The target is a cupin type-2 domain-containing protein, or possibly a single domain of it. Its binding site consists mostly of loops, with a few strand residues, and mixes prolines and other nonpolar side chains with exposed backbone and several acidic groups.

Target sequence: MNPFITAATSISLLASANAIADPASGSDTTARDHLQTSISQNGSRPSAKGPADYFTGNVRVDPLFAVNPATNVSGAYVTFEPGARSAWHTHPAGQTLVVTAGTGWTQEWGGPIKEIHPGDVVTCPPGVKHWHGASPTTAMTHLAITGDLDGKNVEWMEKVSDEQYRK

The starting design is an 86-residue minibinder that meets this site with its first two helices.

Starting sequence: SLKEAEDIIIAVHNEKLRDLFFNAGGKYSAKFWADLIKELRKEGEKMLKEYKKGKLSHLSLKEFKKYVEKKFSKVVKRVQKKHAKQ

In silico complex, binder last:
């Protein structure tokens, strides 16, 4: 009930996708032959549906890379159908989004909905409650580069209601 | 109402974290942010409990927002001091 104080499920966006597949185990061992750049080809990594507990509408998550201790970030593309959006959430180590296609909406709790477009960079500070998704009429895809804190990269809260989802 | 008080606490929480993050220019470690978020959550839960019990009912919502801002500023300063040592 109280999304600020109650125990929110700390399930990473990549954890849902990673439960289906482990992208690090398939490529990195073979490509790690000492002095070679690793190339993970597009199409070789499984995608997953965004869990209904944490998204409204249809969302596809395409993991890119798992967290690496040397860089401490993970990456994914996330595609939202029109009207689809994340629940309210925080990132304990922050997140950077780059919109690659379509028109997105984002909002910090207590602030206005802001529209975002391809090439826009959204910096989500650690611990700030927010959401992001597509506009009501256009799909949206963004890159997400998400920091990790002790194995956690997201804390999910309540869904964004239809009443909250309007400008 | 209790909902309005909670919304204010969350909004001020966000405002403090956002302002500190963008003013700091990358100054603070991940450990600092984790500690700060934990301490702000504890203070926010405390204030919400006080509100539920009526201890802050004499404050208008505007006055309550200023109260929350003051309490969270004290938390930020305390955590900053804690992490000022190497």
């Amino acid at each position: 009930m109280n999304p600020f104080i109650t125990a929110a499920t700390s399930i990473s966006l990549l954890a849902s996708a990673n439960a289906i597949a482990d992208p690090a185990s398939g490529s990195d061992t073979t490509a790690r032959d000492h002095l070679q750049t690793s190339i993970s080809q597009n199409g070789s990594r499984p995608s997953a549906k965004g869990p209904a507990d944490y998204f409204t509408g249809n969302v596809r998550v395409d993991p890119l890379f798992a967290v690496n201790p040397a860089t401490n970030v993970s990456g994914a593309y996330v595609t939202f159908e029109p009207g689809a959006r994340s629940a309210w959430h925080t990132h304990p180590a922050g997140q950077t989004l780059v919109v690659t296609a379509g028109t997105g909406w984002t909002q910090e709790w207590g602030g206005p909905i802001k529209e975002i477009h391809p090439g826009d960079v959204v910096t989500c500070p650690p611990g700030v409650k927010h959401w992001h998704g597509a506009s009501p009429t256009t799909a949206m895809t963004h890159l997400a580069i998400t920091g990790d804190l002790d194995g956690k990269n997201v804390e999910w809260m309540e869904k964004v209601s239809d009443e909250q989802y309007r400008k | 109402s209790l909902k309005e008080a909670e919304d204010i606490i969350i909004a001020v929480h966000n405002e403090k974290l956002r302002d500190l993050f963008f003013n700091a220019g990358g100054k603070y470690s991940a450990k600092f942010w984790a500690d700060l978020i934990k301490e702000l959550r504890k203070e926010g839960e405390k204030m919400l409990k006080e509100y539920k019990k009526g201890k802050l009912s004499h404050l208008s919502l505007k006055e309550f927002k200023k109260y929350v801002e003051k309490k969270f500023s004290k938390v930020v300063k305390r955590v900053q001091k804690k992490h000022a040592k190497q």

All the structures and binding effects described here are computed, and none is measured.

## Trial 1: Phe21Val + Leu48Val

What happens when two large nonpolar side chains shrink to valine? Binder Phe21, on helix 1, rests against the target's Thr123, Pro125 and Pro126, while binder Leu48, on helix 2, only grazes target Asn2.

The pair is predicted to be very damaging, and the starting design stays. The variant cannot be placed reliably on the target, so its contacts are unknown. Valine is probably too short to cover the prolines as an aromatic ring does, though Leu48Val may contribute to the loss.

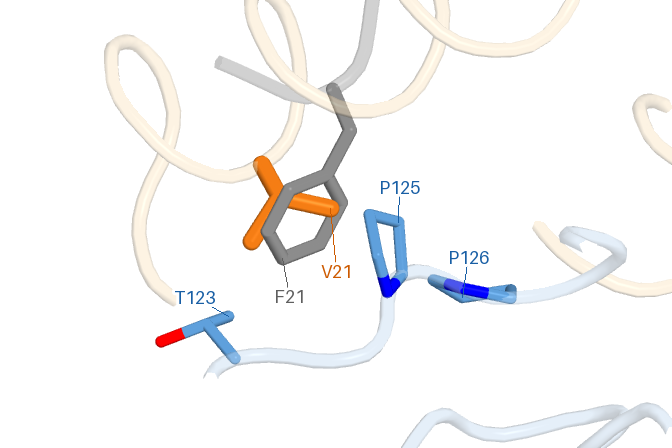
Phe21Val, with the old side chain in gray, the new one in orange, and target Thr123, Pro125 and Pro126 in blue. Dashes in these pictures mark polar contacts in a single prediction; the description keeps to bonds found in a majority of the models.

## Trial 2: Glu6Leu + His13Val

How do nonpolar replacements fare beside the target's N-terminus? On binder helix 1, Glu6 lies against target Pro3, and His13 against target Phe4.

The result is a large predicted loss, with no dependable binding position. Nonpolar partners evidently do not suit just any greasy side chain. Valine may lack the reach of the histidine ring, and it favors helices less, but the two substitutions cannot be judged separately.

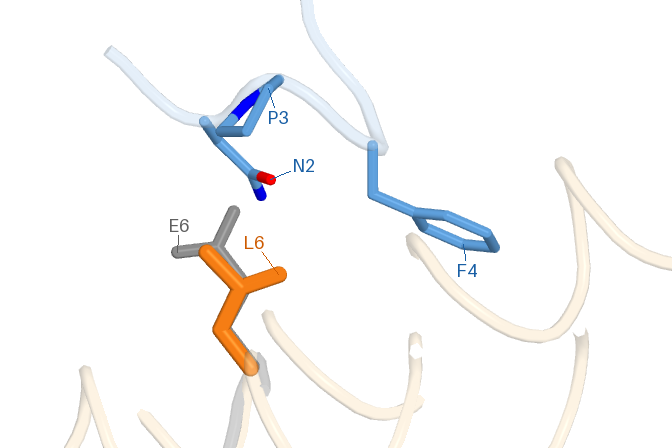
Glu6Leu near target Asn2, Pro3 and Phe4, with the variant laid onto the earlier design's pose.

## Trial 3: Arg18His + Leu48Phe

What follows when two flexible side chains become rings? Binder Arg18, on helix 1, forms a salt bridge with target Glu108, and binder Leu48 sits at the edge of the interface by target Asn2.

This variant is far inferior by the score. Binder His18 hydrogen-bonds to target Glu108 and touches Pro125, while binder Phe48 finds no lasting partner. Binder Glu45 picks up target Phe4, but Asp7, Ile10 and Asn14 on helix 1 lose their packing against target Trp109, Lys129 and Val128, respectively. A shorter, mostly neutral histidine is plausibly a poor replacement for arginine's charge.

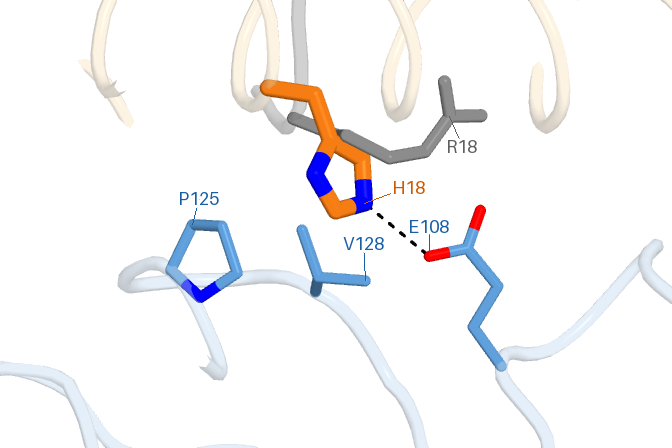
Arg18His with target Glu108, Pro125 and Val128.

## Trial 4: Ala11Gly + Arg41Phe

What is the effect of removing a methyl group from helix 1 and placing an aromatic ring on helix 2? Binder Ala11 brushes target Trp109 and Gly110, and binder Arg41 makes a salt bridge with target Glu155.

The combination is computed to be strongly unfavorable, and no trustworthy complex emerges. Phenylalanine cannot pair with an acid's charge, and glycine tends to destabilize helices, so either could be responsible.

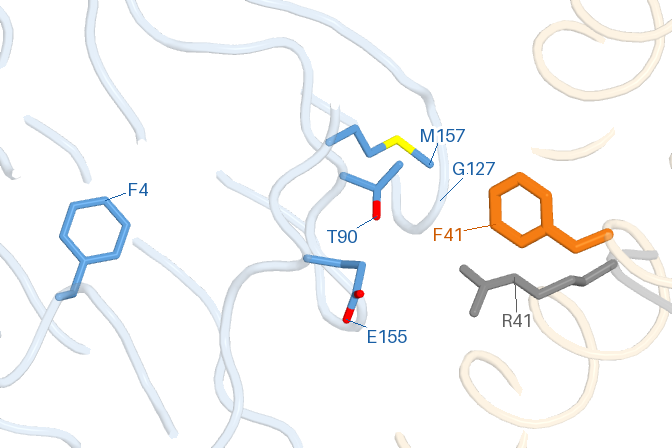
Arg41Phe with target Phe4, Thr90, Gly127, Glu155 and Met157.

## Trial 5: Asp7Asn + Asn14Thr

How does the interface respond to exchanges among small polar residues? On helix 1, binder Asp7 leans on target Trp109 and shares a backbone hydrogen bond with it. Binder Asn14 hydrogen-bonds to the backbone of target Trp109 and Lys129 and nestles against Val128 and Lys129.

These substitutions are predicted to weaken binding greatly, leaving the binder's placement uncertain. The likelier cause is Asn14Thr: an amide can donate and accept hydrogen bonds at a spacing that threonine's hydroxyl cannot reproduce.

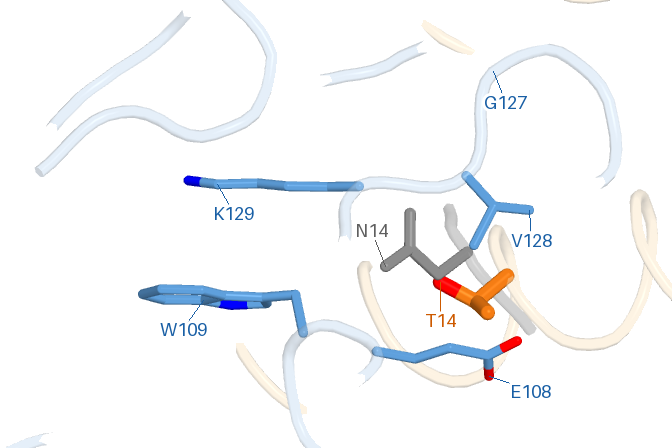
Asn14Thr with target Glu108, Trp109, Gly127, Val128 and Lys129.

## Trial 6: Phe21Met + Phe22Trp

What if one ring on helix 1 becomes a flexible chain and its neighbor grows? Binder Phe21 and Phe22 both cover target Thr123 and Pro125, and the former also reaches target Pro126.

A large predicted loss follows, without a reliable model of the complex. Methionine offers the prolines no flat face, and tryptophan may be too bulky for its place, although neither explanation is tested alone.

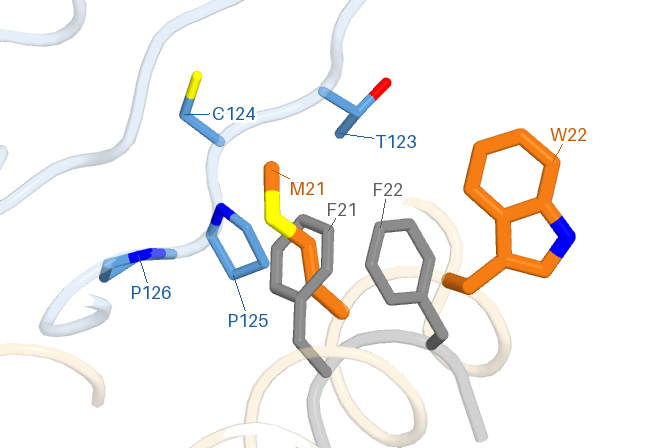
Phe21Met + Phe22Trp with target Thr123, Cys124, Pro125 and Pro126.

## Trial 7: Ile10Ala + Leu40Tyr

What comes of taking bulk from helix 1 and adding it to helix 2? Binder Ile10 sits among target Phe4, Trp109 and Lys129, whereas binder Leu40 has only glancing contact with target Phe4.

The pair is predicted to be highly damaging, and the binder finds no well-defined position. Alanine probably leaves a gap between the target's side chains that a tyrosine on the other helix does not fill.

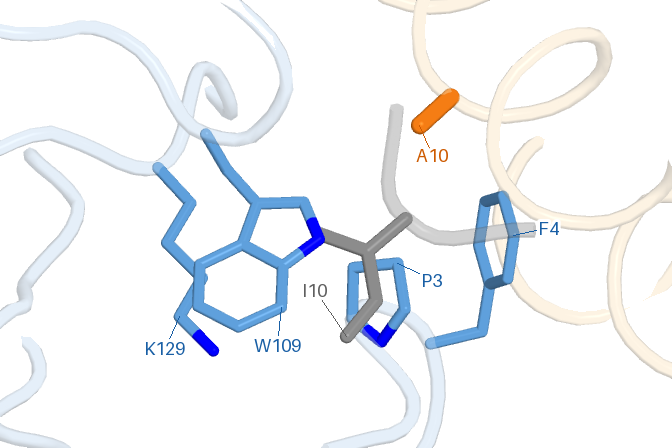
Ile10Ala with target Pro3, Phe4, Trp109 and Lys129.

## Trial 8: Asn14Glu + Leu17Phe

How do two larger side chains fare in the middle of helix 1? Binder Asn14 bonds to the backbone of target Trp109 and Lys129, and binder Leu17 lies over target Gly127.

By the score, this design is far inferior to the start, which remains the best design so far. Its contacts cannot be read with confidence. A charged glutamate cannot donate hydrogen bonds and may be repelled by target Glu108, while phenylalanine could crowd the loop.

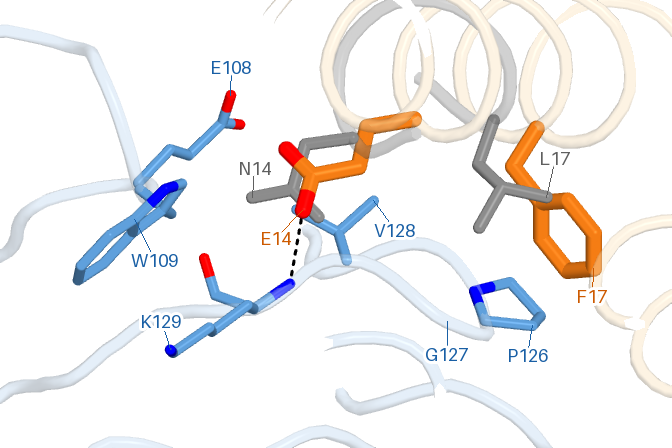
Asn14Glu + Leu17Phe with target Glu108, Trp109, Pro126, Gly127, Val128 and Lys129.

## Trial 9: Phe21Tyr + Trp33Tyr

What happens when two aromatic residues become tyrosine? Binder Phe21 contacts target Thr123, Pro125 and Pro126, and binder Trp33 meets that same Pro126 from helix 2.

The change is computed to be strongly favorable, and both substitutions are carried forward. Binder Tyr21 keeps both prolines but no longer packs against target Thr123, and binder Tyr33 stays on target Pro126. Binder Ala34 loses contact with target Leu149.

These contacts do not explain so large a gain. One possibility is that tyrosine preserves the ring-on-proline packing that valine and methionine cannot offer at position 21, while its hydroxyl suits a partly exposed location.

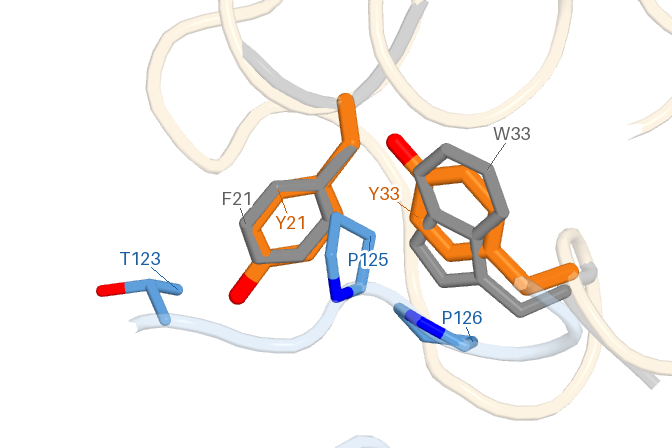
Phe21Tyr + Trp33Tyr with target Thr123, Pro125 and Pro126.

## Trial 10: Asn14Tyr + Phe22Met

What if helix 1 acquires a ring at one position and gives one up at another? Binder Asn14 hydrogen-bonds to the target backbone at Trp109 and Lys129, and binder Phe22 rests on target Thr123 and Pro125.

Relative to the best design so far, this is predicted to weaken binding sharply. Binder Tyr14 lies against target Trp109, Val128 and Lys129 without the hydrogen bonds, and binder Met22 retains only target Thr123.

The binder also shifts. Its Leu17 now meets target Val128, and its Arg18 packs against target Glu108 and Pro125. However, its Ile10 leaves target Lys129, its Ile37 leaves target Pro126, and its Arg41 loses the salt bridge to target Glu155. Packing seems not to replace what asparagine supplies, though Phe22Met may share the blame.

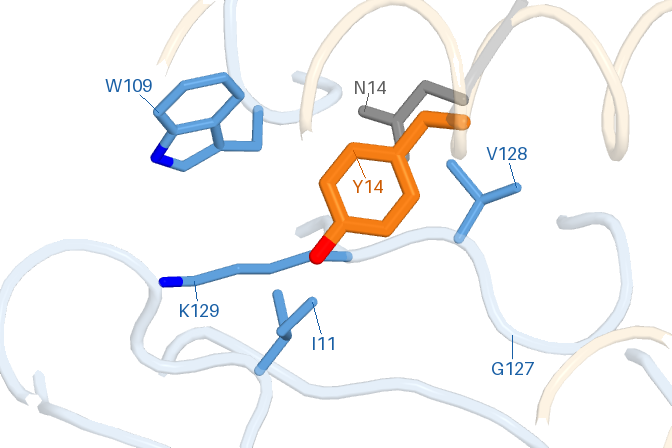
Asn14Tyr with target Ile11, Trp109, Gly127, Val128 and Lys129, the old binder laid onto the new pose.

## Trial 11: Arg18Leu + Ala30Leu

What does a new leucine on each helix do? Binder Arg18 pairs with target Glu108, while binder Ala30, on helix 2, scarcely reaches target Leu149.

The outcome is computed to be very unfavorable, and the variant is set aside. The binder moves on the target, with its Leu30 touching target Ala93 and its Leu18 merely skimming target Glu108, Pro125 and Val128. As in trial 3, the missing salt bridge is the probable cost.

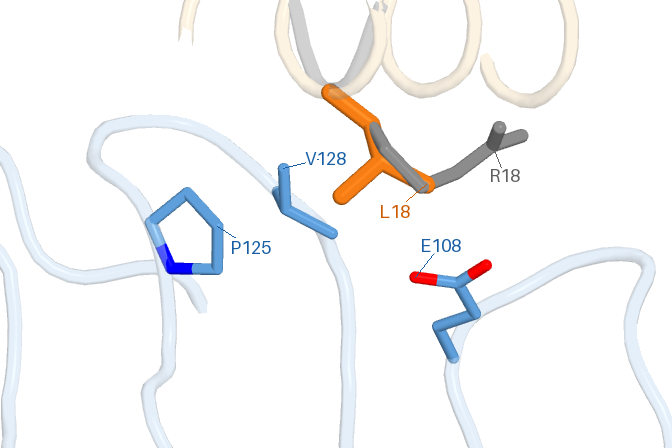
Arg18Leu with target Glu108, Pro125 and Val128, the old binder laid onto the new pose.

## Trial 12: Asp7Leu + Arg18Asn

How does helix 1 fare with two charged residues made neutral? Binder Asp7 has packing and a backbone hydrogen bond with target Trp109, and binder Arg18 bridges to target Glu108.

The predicted loss is large, and no convincing bound arrangement appears. Asparagine lacks arginine's length and charge. Histidine, leucine and asparagine at position 18 all accompany large losses, which suggests that the salt bridge matters, even though each comes with a second substitution.

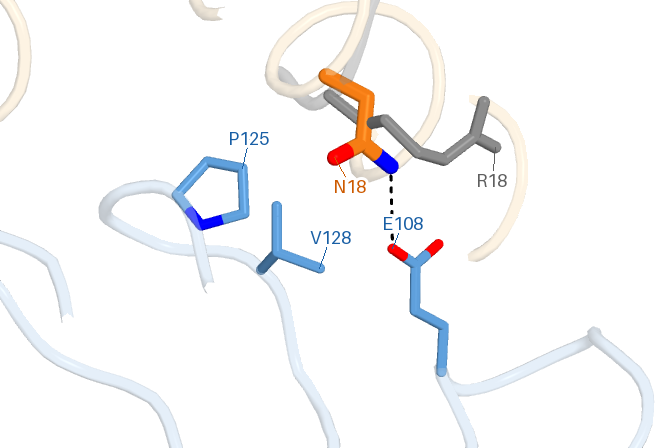
Arg18Asn with target Glu108, Pro125 and Val128.

## Trial 13: Ile10Val + Ala30Leu

What results from trimming one nonpolar side chain and extending another? In the best design so far, binder Ile10 touches target Trp109 and Lys129, and binder Ala30 is just within reach of target Leu149.

The pair is predicted to be advantageous, and both substitutions are kept. Binder Val10 contacts target Pro3 and Phe4 as well as Trp109 and Lys129, and binder Leu30 spans target Ala93 and Leu149. Unlike alanine, valine keeps a branched shape, which may let the target's N-terminus settle closely, while leucine covers more nonpolar surface. The credit cannot be divided, but the presence of Ala30Leu here points to Arg18Leu as the liability in trial 11.

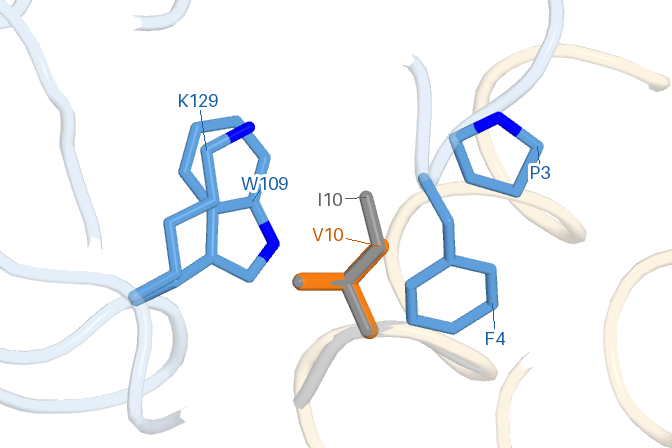
Ile10Val with target Pro3, Phe4, Trp109 and Lys129.

## Trial 14: His13Tyr + Lys31Arg

What is the effect of a larger ring and a different basic group? Binder His13 lies against target Phe4, and binder Lys31, on helix 2, has no consistent target partner.

Together they are predicted to strengthen binding, and both are carried forward. Binder Tyr13 keeps target Phe4 and extends to Gly127, packing against it and hydrogen-bonding to its backbone. Binder Arg31 forms a salt bridge with target Asp150, and binder Leu17 adds contact with target Val128. Tyrosine may help by linking two parts of the site, a span beyond the valine of trial 2, and the salt bridge could also contribute.

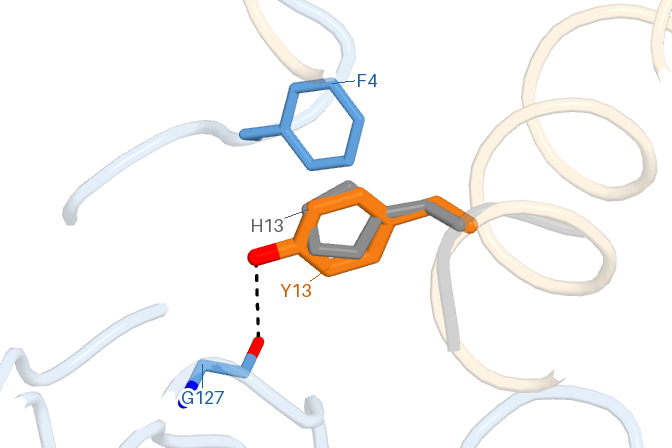
His13Tyr with target Phe4 and Gly127.

## Trial 15: Glu6Gly + Arg31Met

What happens when each helix gives up a charge? Binder Glu6 rests on target Pro3, and binder Arg31 pairs with target Asp150.

The substitutions are predicted to be tolerated, with essentially no change, so the best design so far stands. Binder Gly6 hardly contacts target Pro3, and binder Met31 only brushes target Leu149. Unless the two effects cancel, neither lost interaction seems important, which hints that Tyr13 supplies more of the gain in trial 14.

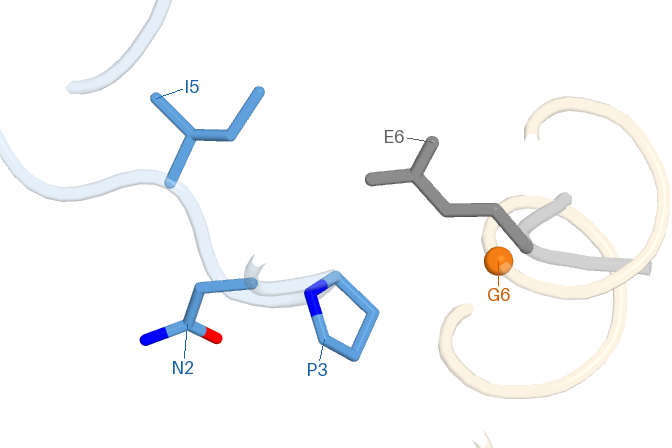
Glu6Gly with target Asn2, Pro3 and Ile5.

## The resulting design

The best design overall comes from trial 14 and carries Ile10Val + His13Tyr + Phe21Tyr + Ala30Leu + Lys31Arg + Trp33Tyr. It is far superior to the start by the score, and its interface is predicted with confidence.

Final sequence: SLKEAEDIIVAVYNEKLRDLYFNAGGKYSLRFYADLIKELRKEGEKMLKEYKKGKLSHLSLKEFKKYVEKKFSKVVKRVQKKHAKQ

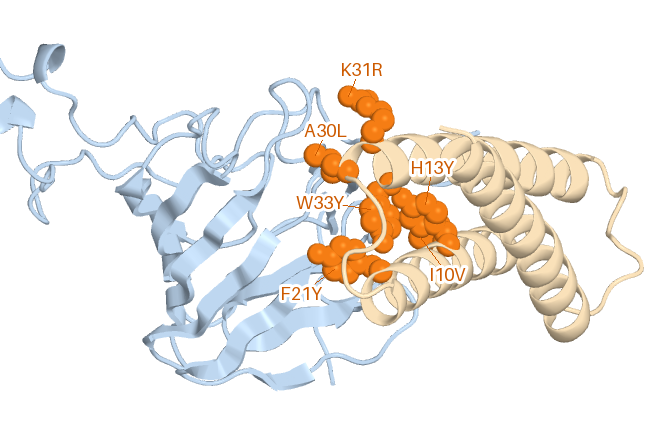
The whole final complex, with the target in pale blue, the binder in pale orange, and side chains that differ from the start as orange spheres.

## What this target wants from a binder

Because every trial pairs two substitutions, preferences at single positions are inferences. The predictions favor aromatic rings around target Pro125 and Pro126, with tyrosine at binder positions 21 and 33 and phenylalanine at 22. They also favor a compact branched side chain at binder position 10, between target Phe4 and Trp109, a tyrosine at binder position 13 reaching the backbone of target Gly127, and a leucine at binder position 30 over target Ala93 and Leu149.

Among polar contacts, the predictions favor keeping binder Asn14 on the target backbone and binder Arg18 opposite target Glu108, with thinner evidence for binder Arg41 opposite target Glu155. Binder positions 6 and 31 appear more permissive. The changes to avoid, on these predictions, are removing rings from the proline patch, cutting position 10 down to alanine, replacing the amide at 14, and giving up the positive charge at 18 or 41.